Student: The target is a nucleotidyltransferase domain protein from Bacillota, possibly just one domain of it: MCNQAQALQILKEVYEACKPVFSDTLKEIYLYGSYARGDYHNESDIDILIVLDLEASEISAYRRTIAAIASDLSLKHDITISVTMKPVVQFRKYANVLPFYKNVIEEGIRYGA

The starting nanobody, numbered sequentially along its chain, is: EVQLAESGGGLVEPGGSLRLSCAASGRGVNPAIMGWGRQAPGKQRELVATIRRDGTADYVDSVKGRFTISRDNAKNTVYLQMNSLKPEDTAVYYCNAVTRPPGGVAELSWGQGTQVTVSS

Modelled complex:
Amino acid sequence: MCNQAQALQILKEVYEACKPVFSDTLKEIYLYGSYARGDYHNESDIDILIVLDLEASEISAYRRTIAAIASDLSLKHDITISVTMKPVVQFRKYANVLPFYKNVIEEGIRYGA
Amino acid sequence: EVQLAESGGGLVEPGGSLRLSCAASGRGVNPAIMGWGRQAPGKQRELVATIRRDGTADYVDSVKGRFTISRDNAKNTVYLQMNSLKPEDTAVYYCNAVTRPPGGVAELSWGQGTQVTVSS
Repeated sequence: MCNQAQALQILKEVYEACKPVFSDTLKEIYLYGSYARGDYHNESDIDILIVLDLEASEISAYRRTIAAIASDLSLKHDITISVTMKPVVQFRKYANVLPFYKNVIEEGIRYGA
Repeated sequence: EVQLAESGGGLVEPGGSLRLSCAASGRGVNPAIMGWGRQAPGKQRELVATIRRDGTADYVDSVKGRFTISRDNAKNTVYLQMNSLKPEDTAVYYCNAVTRPPGGVAELSWGQGTQVTVSS
């Protein structure tokens, strides 16, 4: 029952929930996958990538917090929201190398506040 | 850099109509998606409708059947026809667009907004 307008709204809501958690370390947030491409179907997940100015070991400390945000918004919107967090150094390093990061750059939609 | 210029807001009685317009301009602008959001007093900004370059439109439930989004790809302009307006539609309406600069990433951007007031 989710459409692309709702997927973009969810991107905004994830940003707003994450901003007080991460503050200045939140560098970029992307919608990617089928909702970004427009070829989603009824069982498609909302795929979100958060790019953080934190090391991977620091990011792991936030897993429960982000899982709670994703779970709450998934319940609110009745759709599975999958959130992935990556260090900005890793994202920039592999942006044009590894398929995951290339797909986010090529097909994703960055939230511009 | 993309610039979004909204127009068409104003004061209207309940049951009335307004048509909003928004032109996207800038270097390499070619919006894949254009749309509208709104921010009512005391609430957060929310997306209302989007339309893809091929004309595929998506709406949130609260406006289905009353609002119609359309676009003119040659002018990079999106329109929102708002009919059967209610006081709860009172908000600042913001244009949005998903654009990709040459060699860059697609980004969702927002305009400055236009006030729509529905007064009983």

How does it sit?

Tutor: Every structure and binding outcome here is computed, not measured. The binder's CDR3 runs along the target's I109–Y111 strand, pairing backbones with target R110. CDR1, CDR2 and the framework meet the target's first helix, around Q4 to K12.

Student: In the first trial, which way does binding move with L108S?

Tutor: Downward, in the prediction. Binder L108 in CDR3 packs against target L8 and Y111. Serine keeps the backbone hydrogen bonds to target R110 and G112 but loses that packing, so a hydrophobic side chain seems to matter here.

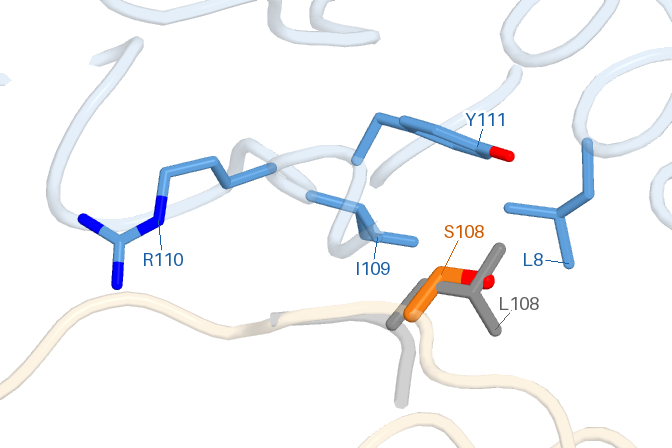
L108S near target L8, R110 and Y111, with the old side chain gray, the new one orange and target residues blue. The close-ups each come from a single predicted structure, whose polar contacts are dashed; only those that persist from model to model count as bonds in the text.

Student: True or false: R52V/A106P costs binding.

Tutor: True, the predicted loss is large, and no reliable pose emerges. In the parent, the best design so far, R52 in CDR2 hydrogen-bonds to the backbone of target G38, and A106 in CDR3 pairs with target R110. Valine cannot make that side-chain bond and proline lacks a backbone NH, so either could be responsible.

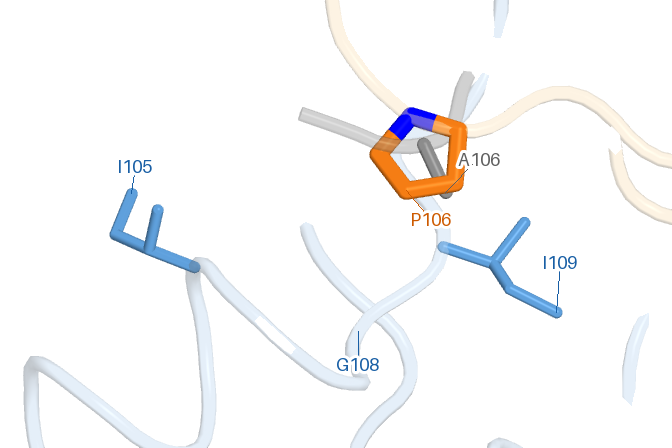
A106P beside target I105, G108 and I109.

Student: Is R52K/V105F/A106I a poorer binder than the parent?

Tutor: Yes, it is predicted to be far poorer, with its placement uncertain. Binder V105 in CDR3 normally rests on target I105 and R110, and A106 on target I109. The larger replacements may crowd that strand, but their effects cannot be separated from the lysine's.

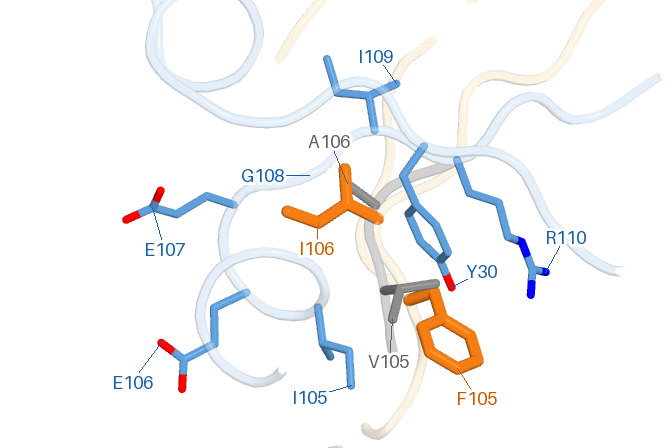
A106I and V105F near target Y30, I105, I109 and R110.

Student: With T50R, is binding tightened or loosened?

Tutor: Greatly loosened, by the look of the model, which finds no convincing pose. Binder T50 in CDR2 sits against target A5, where a long, charged arginine probably lacks room.

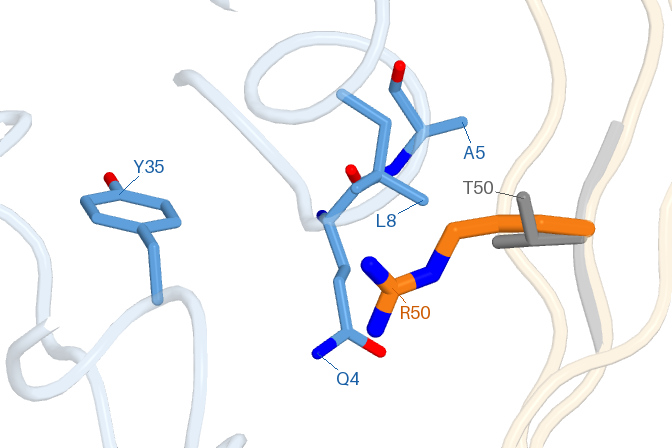
T50R laid onto the parent's pose, near target Q4, A5 and L8.

Student: Would D58F hold the target more firmly?

Tutor: No, far less firmly, the prediction says. Binder D58 in CDR2 lies against target N3, a polar neighbor that may suit aspartate better than a bulky ring. The variant's pose is too uncertain to confirm that.

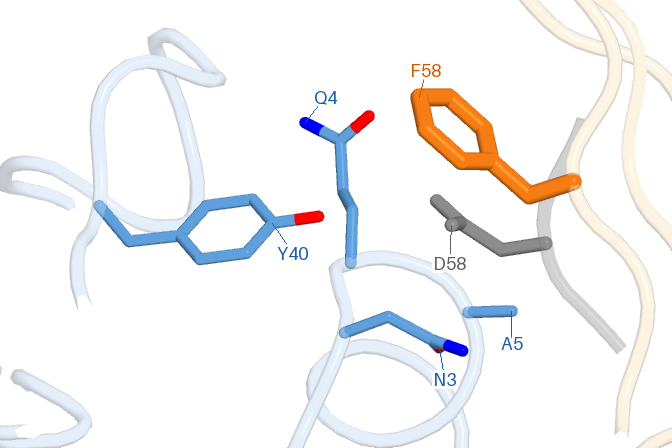
D58F near target N3, Q4, A5 and Y40.

Student: Does E107W hold on as well as the parent?

Tutor: No, it is expected to hold less well. Binder E107 in CDR3 forms a salt bridge with target R110 and touches G112. Tryptophan keeps only the packing on R110, suggesting that the charge pairing is useful.

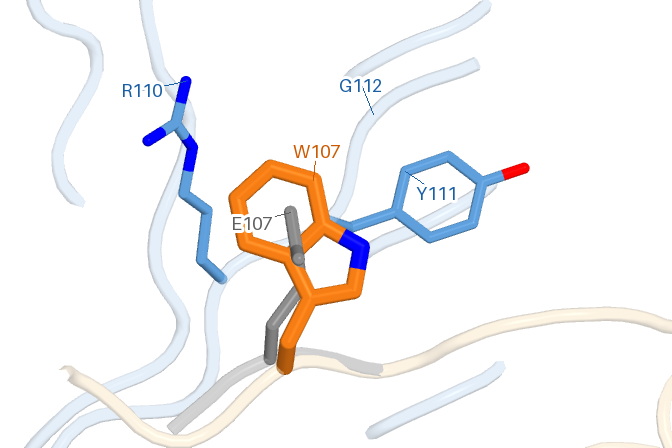
E107W beside target R110, Y111 and G112.

Student: Where does R52F/D58R take binding?

Tutor: Steeply downward in the model, leaving no dependable pose. Phenylalanine cannot supply the hydrogen bond to target G38, and arginine reverses the charge beside target N3. Either CDR2 replacement might be the cause.

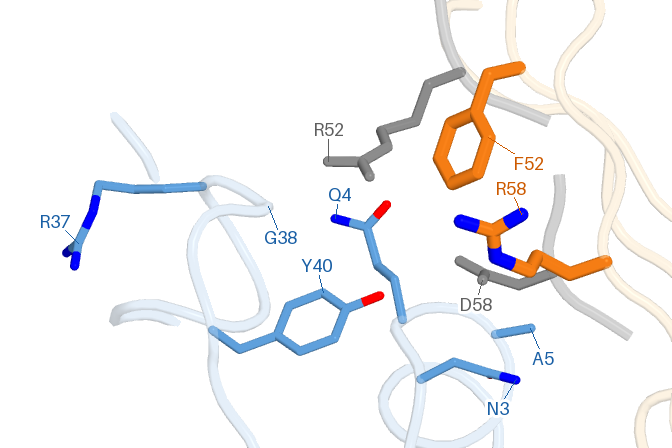
R52F and D58R near target N3, Q4, G38 and Y40.

Student: True or false: Y59R/L108R gives up binding.

Tutor: True, a great deal by prediction, and the pose is unresolved. Binder Y59 in CDR2 bonds to target N3 through its backbone, which arginine could also do. A charge against target L8 and Y111 seems the likelier problem, though this trial does not isolate it.

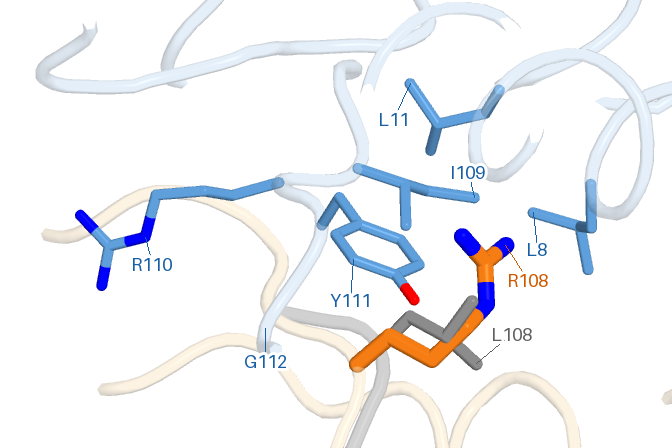
L108R laid onto the parent's pose, near target L8, L11 and Y111.

Student: Is V98L/V105F/E107Q poorer than the parent?

Tutor: Yes, much poorer as computed, with no trustworthy placement. It enlarges the CDR3 valines that meet target I109 and I105 and removes the charge facing target R110. Both V105F variants fare badly, but each carries other replacements.

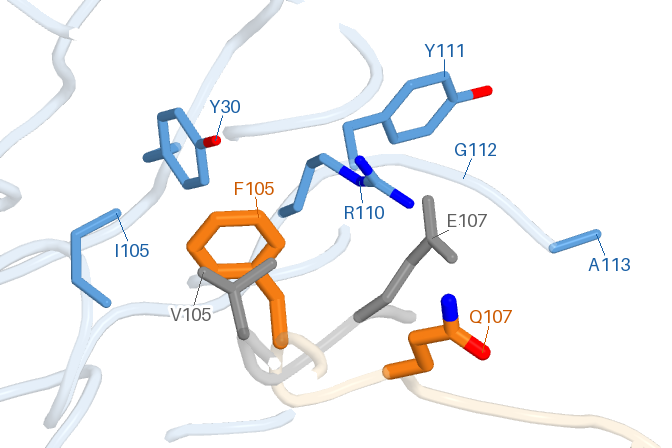
V105F and E107Q near target Y30, I105 and R110.

Student: Does A106Y tighten or loosen binding?

Tutor: It tightens it, going by the prediction, and becomes the parent. Tyrosine keeps alanine's backbone pairing with target R110 and packing on I109, and also reaches target E107. The ring probably helps by covering more surface.

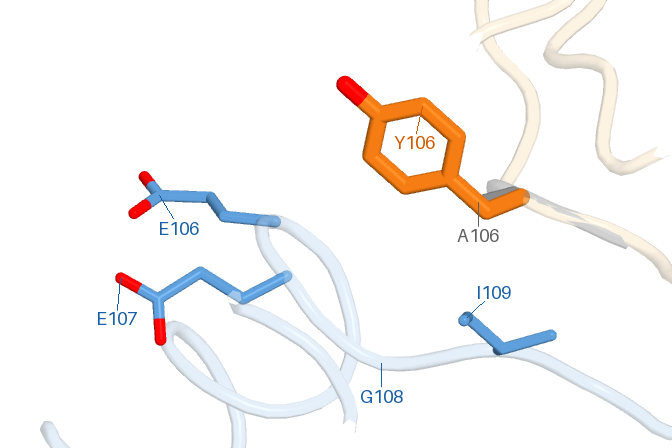
A106Y beside target E107, G108 and I109.

Student: Would R100N give this parent a firmer hold?

Tutor: No, a weaker one is predicted. Binder R100 in CDR3 hydrogen-bonds to the backbone of target I105 and E106. Asparagine, probably too short, makes no lasting contact, and binder Y106 also loses touch with target E107.

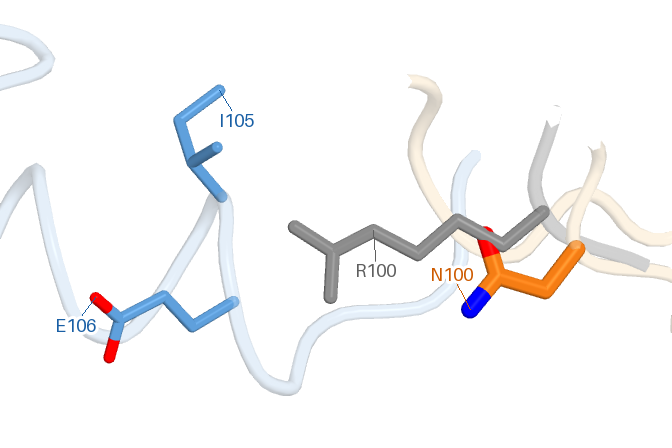
R100N near target I105 and E106.

Student: Does D58G still hold on as well?

Tutor: No, far less well in the model. Glycine only grazes target N3, where aspartate packs. That small difference hardly explains the drop, though added backbone flexibility might contribute. Since phenylalanine also fares badly, simply filling the space seems insufficient.

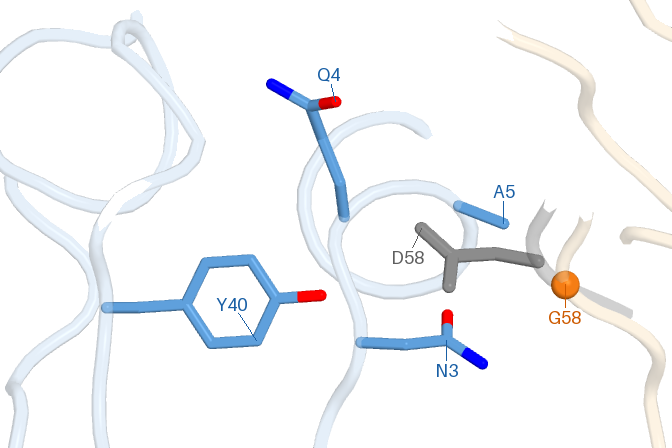
D58G near target N3, Q4 and A5.

Student: Which way does binding go with I33M/Y106W/L108F?

Tutor: Upward, as predicted, making this the parent. In CDR1, I33 only brushes the target, whereas methionine packs on target Q4, A5 and L8. Binder F108 meets both target L8 and Y111, while this parent's leucine packs only on Y111. Binder W106 keeps target I109 and R110 but lets go of target E107.

Elsewhere, framework W110 gains a hydrogen bond to target Y111, while binder L47, R52 and D58 lose contacts with target L8, G38 and N3, respectively. Fuller hydrophobic packing may outweigh those losses, but no single replacement can take the credit.

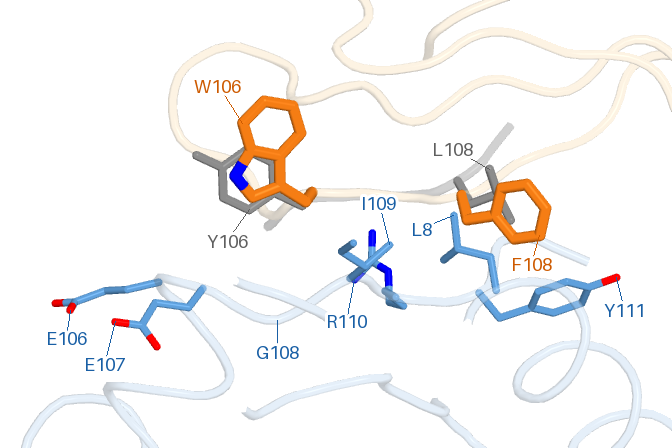
L108F and Y106W near target L8, I109, R110 and Y111.

Student: True or false: A32K/Y59W costs binding.

Tutor: False, the predicted gain is large, and both are carried forward. Neither old residue has a steady contact in the parent. Now K32 in CDR1 hydrogen-bonds to the backbone of target A36, and W59 makes a backbone bond to target N3. Binder R52 also bonds to target Q4, and D58 packs on target N3 and A5. Lysine's reach and a better-seated CDR2 could both contribute.

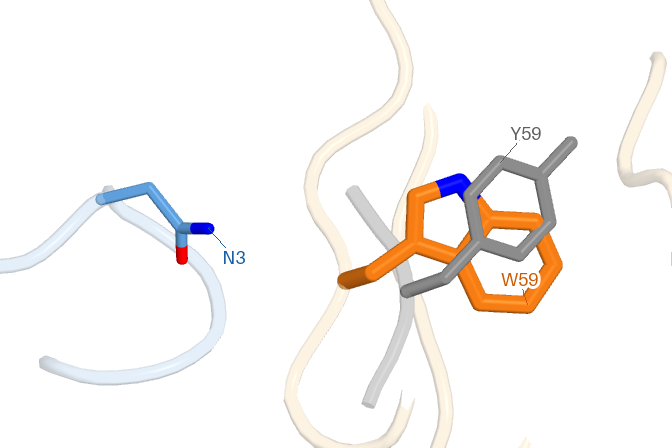
Y59W beside target N3, with the old binder laid onto the new pose.

Student: Is R52Y/D58F/E107D a poorer binder than that parent?

Tutor: Yes, far poorer by prediction. Binder R52's hydrogen bonds to target Q4 and Y40 give way to mere packing on Q4, and F58 keeps target N3 but loses A5. Binder K32, W59 and V60 lose contacts too. Binder D107 loses packing on target R110 but retains the salt bridge, so I suspect mainly CDR2, especially given D58F's result alone.

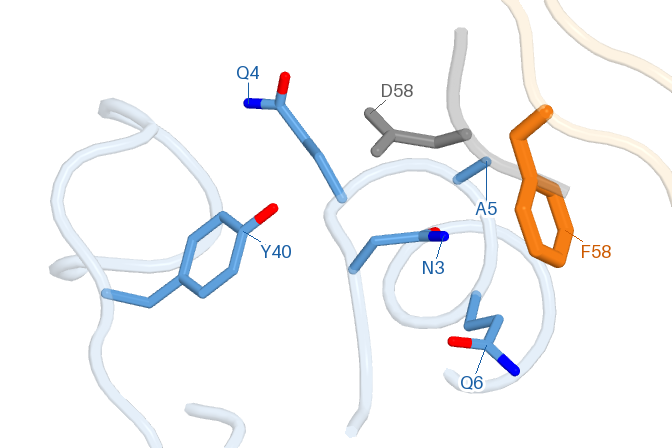
D58F near target N3, Q4, A5 and Y40.

Student: Is binding tightened or loosened with K32N/T50V/R100Y?

Tutor: Loosened, as modelled. Binder N32 loses the bond to target A36, and Y100 loses arginine's backbone bond and salt bridge to target E106. Binder V50 still packs on target A5. Binder L47 and D58 gain contacts with the helix, while R52 loses target Y40. Removing the long, positive side chains is the likeliest cause, though it is not isolated.

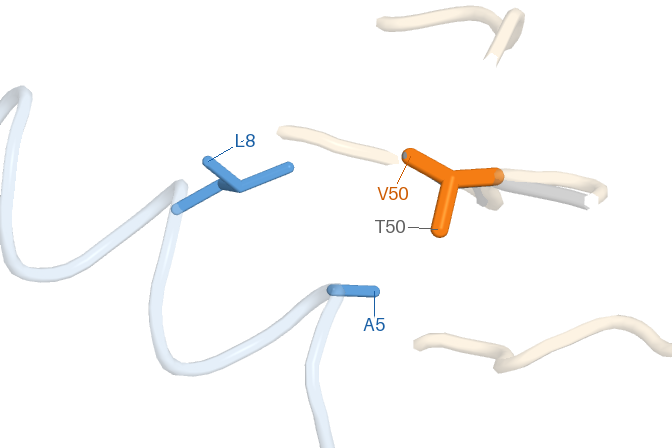
T50V beside target A5 and L8.

Student: Which design is best overall?

Tutor: The one carrying A32K/I33M/Y59W/A106W/L108F, predicted to bind far better than the start, with a confidently modelled interface: EVQLAESGGGLVEPGGSLRLSCAASGRGVNPKMMGWGRQAPGKQRELVATIRRDGTADWVDSVKGRFTISRDNAKNTVYLQMNSLKPEDTAVYYCNAVTRPPGGVWEFSWGQGTQVTVSS

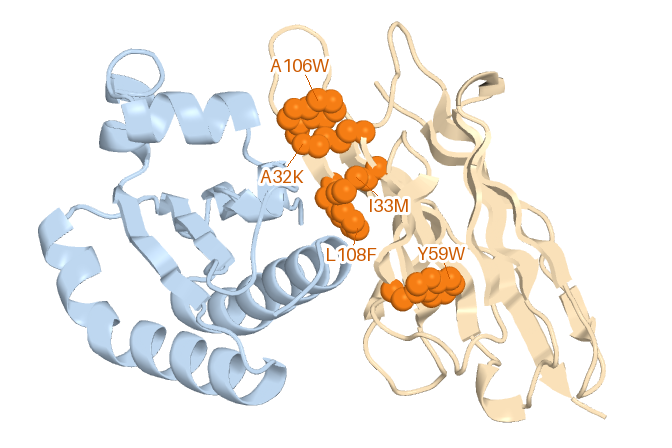
The whole final complex, with the target pale blue, the binder pale orange and side chains that differ from the start as orange spheres.

Student: What does this target want from a binder?

Tutor: The predictions favor CDR3 backbone pairing with target R110, supported by an aromatic at binder 106 over target I109, glutamate at 107 facing target R110, and a large hydrophobic residue at 108 against target L8 and Y111. They also favor arginine at binder 100, reaching target E106.

Around the first helix, they favor a compact residue at binder 50 and aspartate at 58. Binder K32, M33, R52 and W59 belong to the best combination, although none is tested alone.

They disfavor arginine at binder 50, glycine or phenylalanine at 58, asparagine at 100, tryptophan at 107 and serine at 108. Proline or isoleucine at 106, phenylalanine at 105 and replacing R52 also look risky, on evidence from combined replacements only.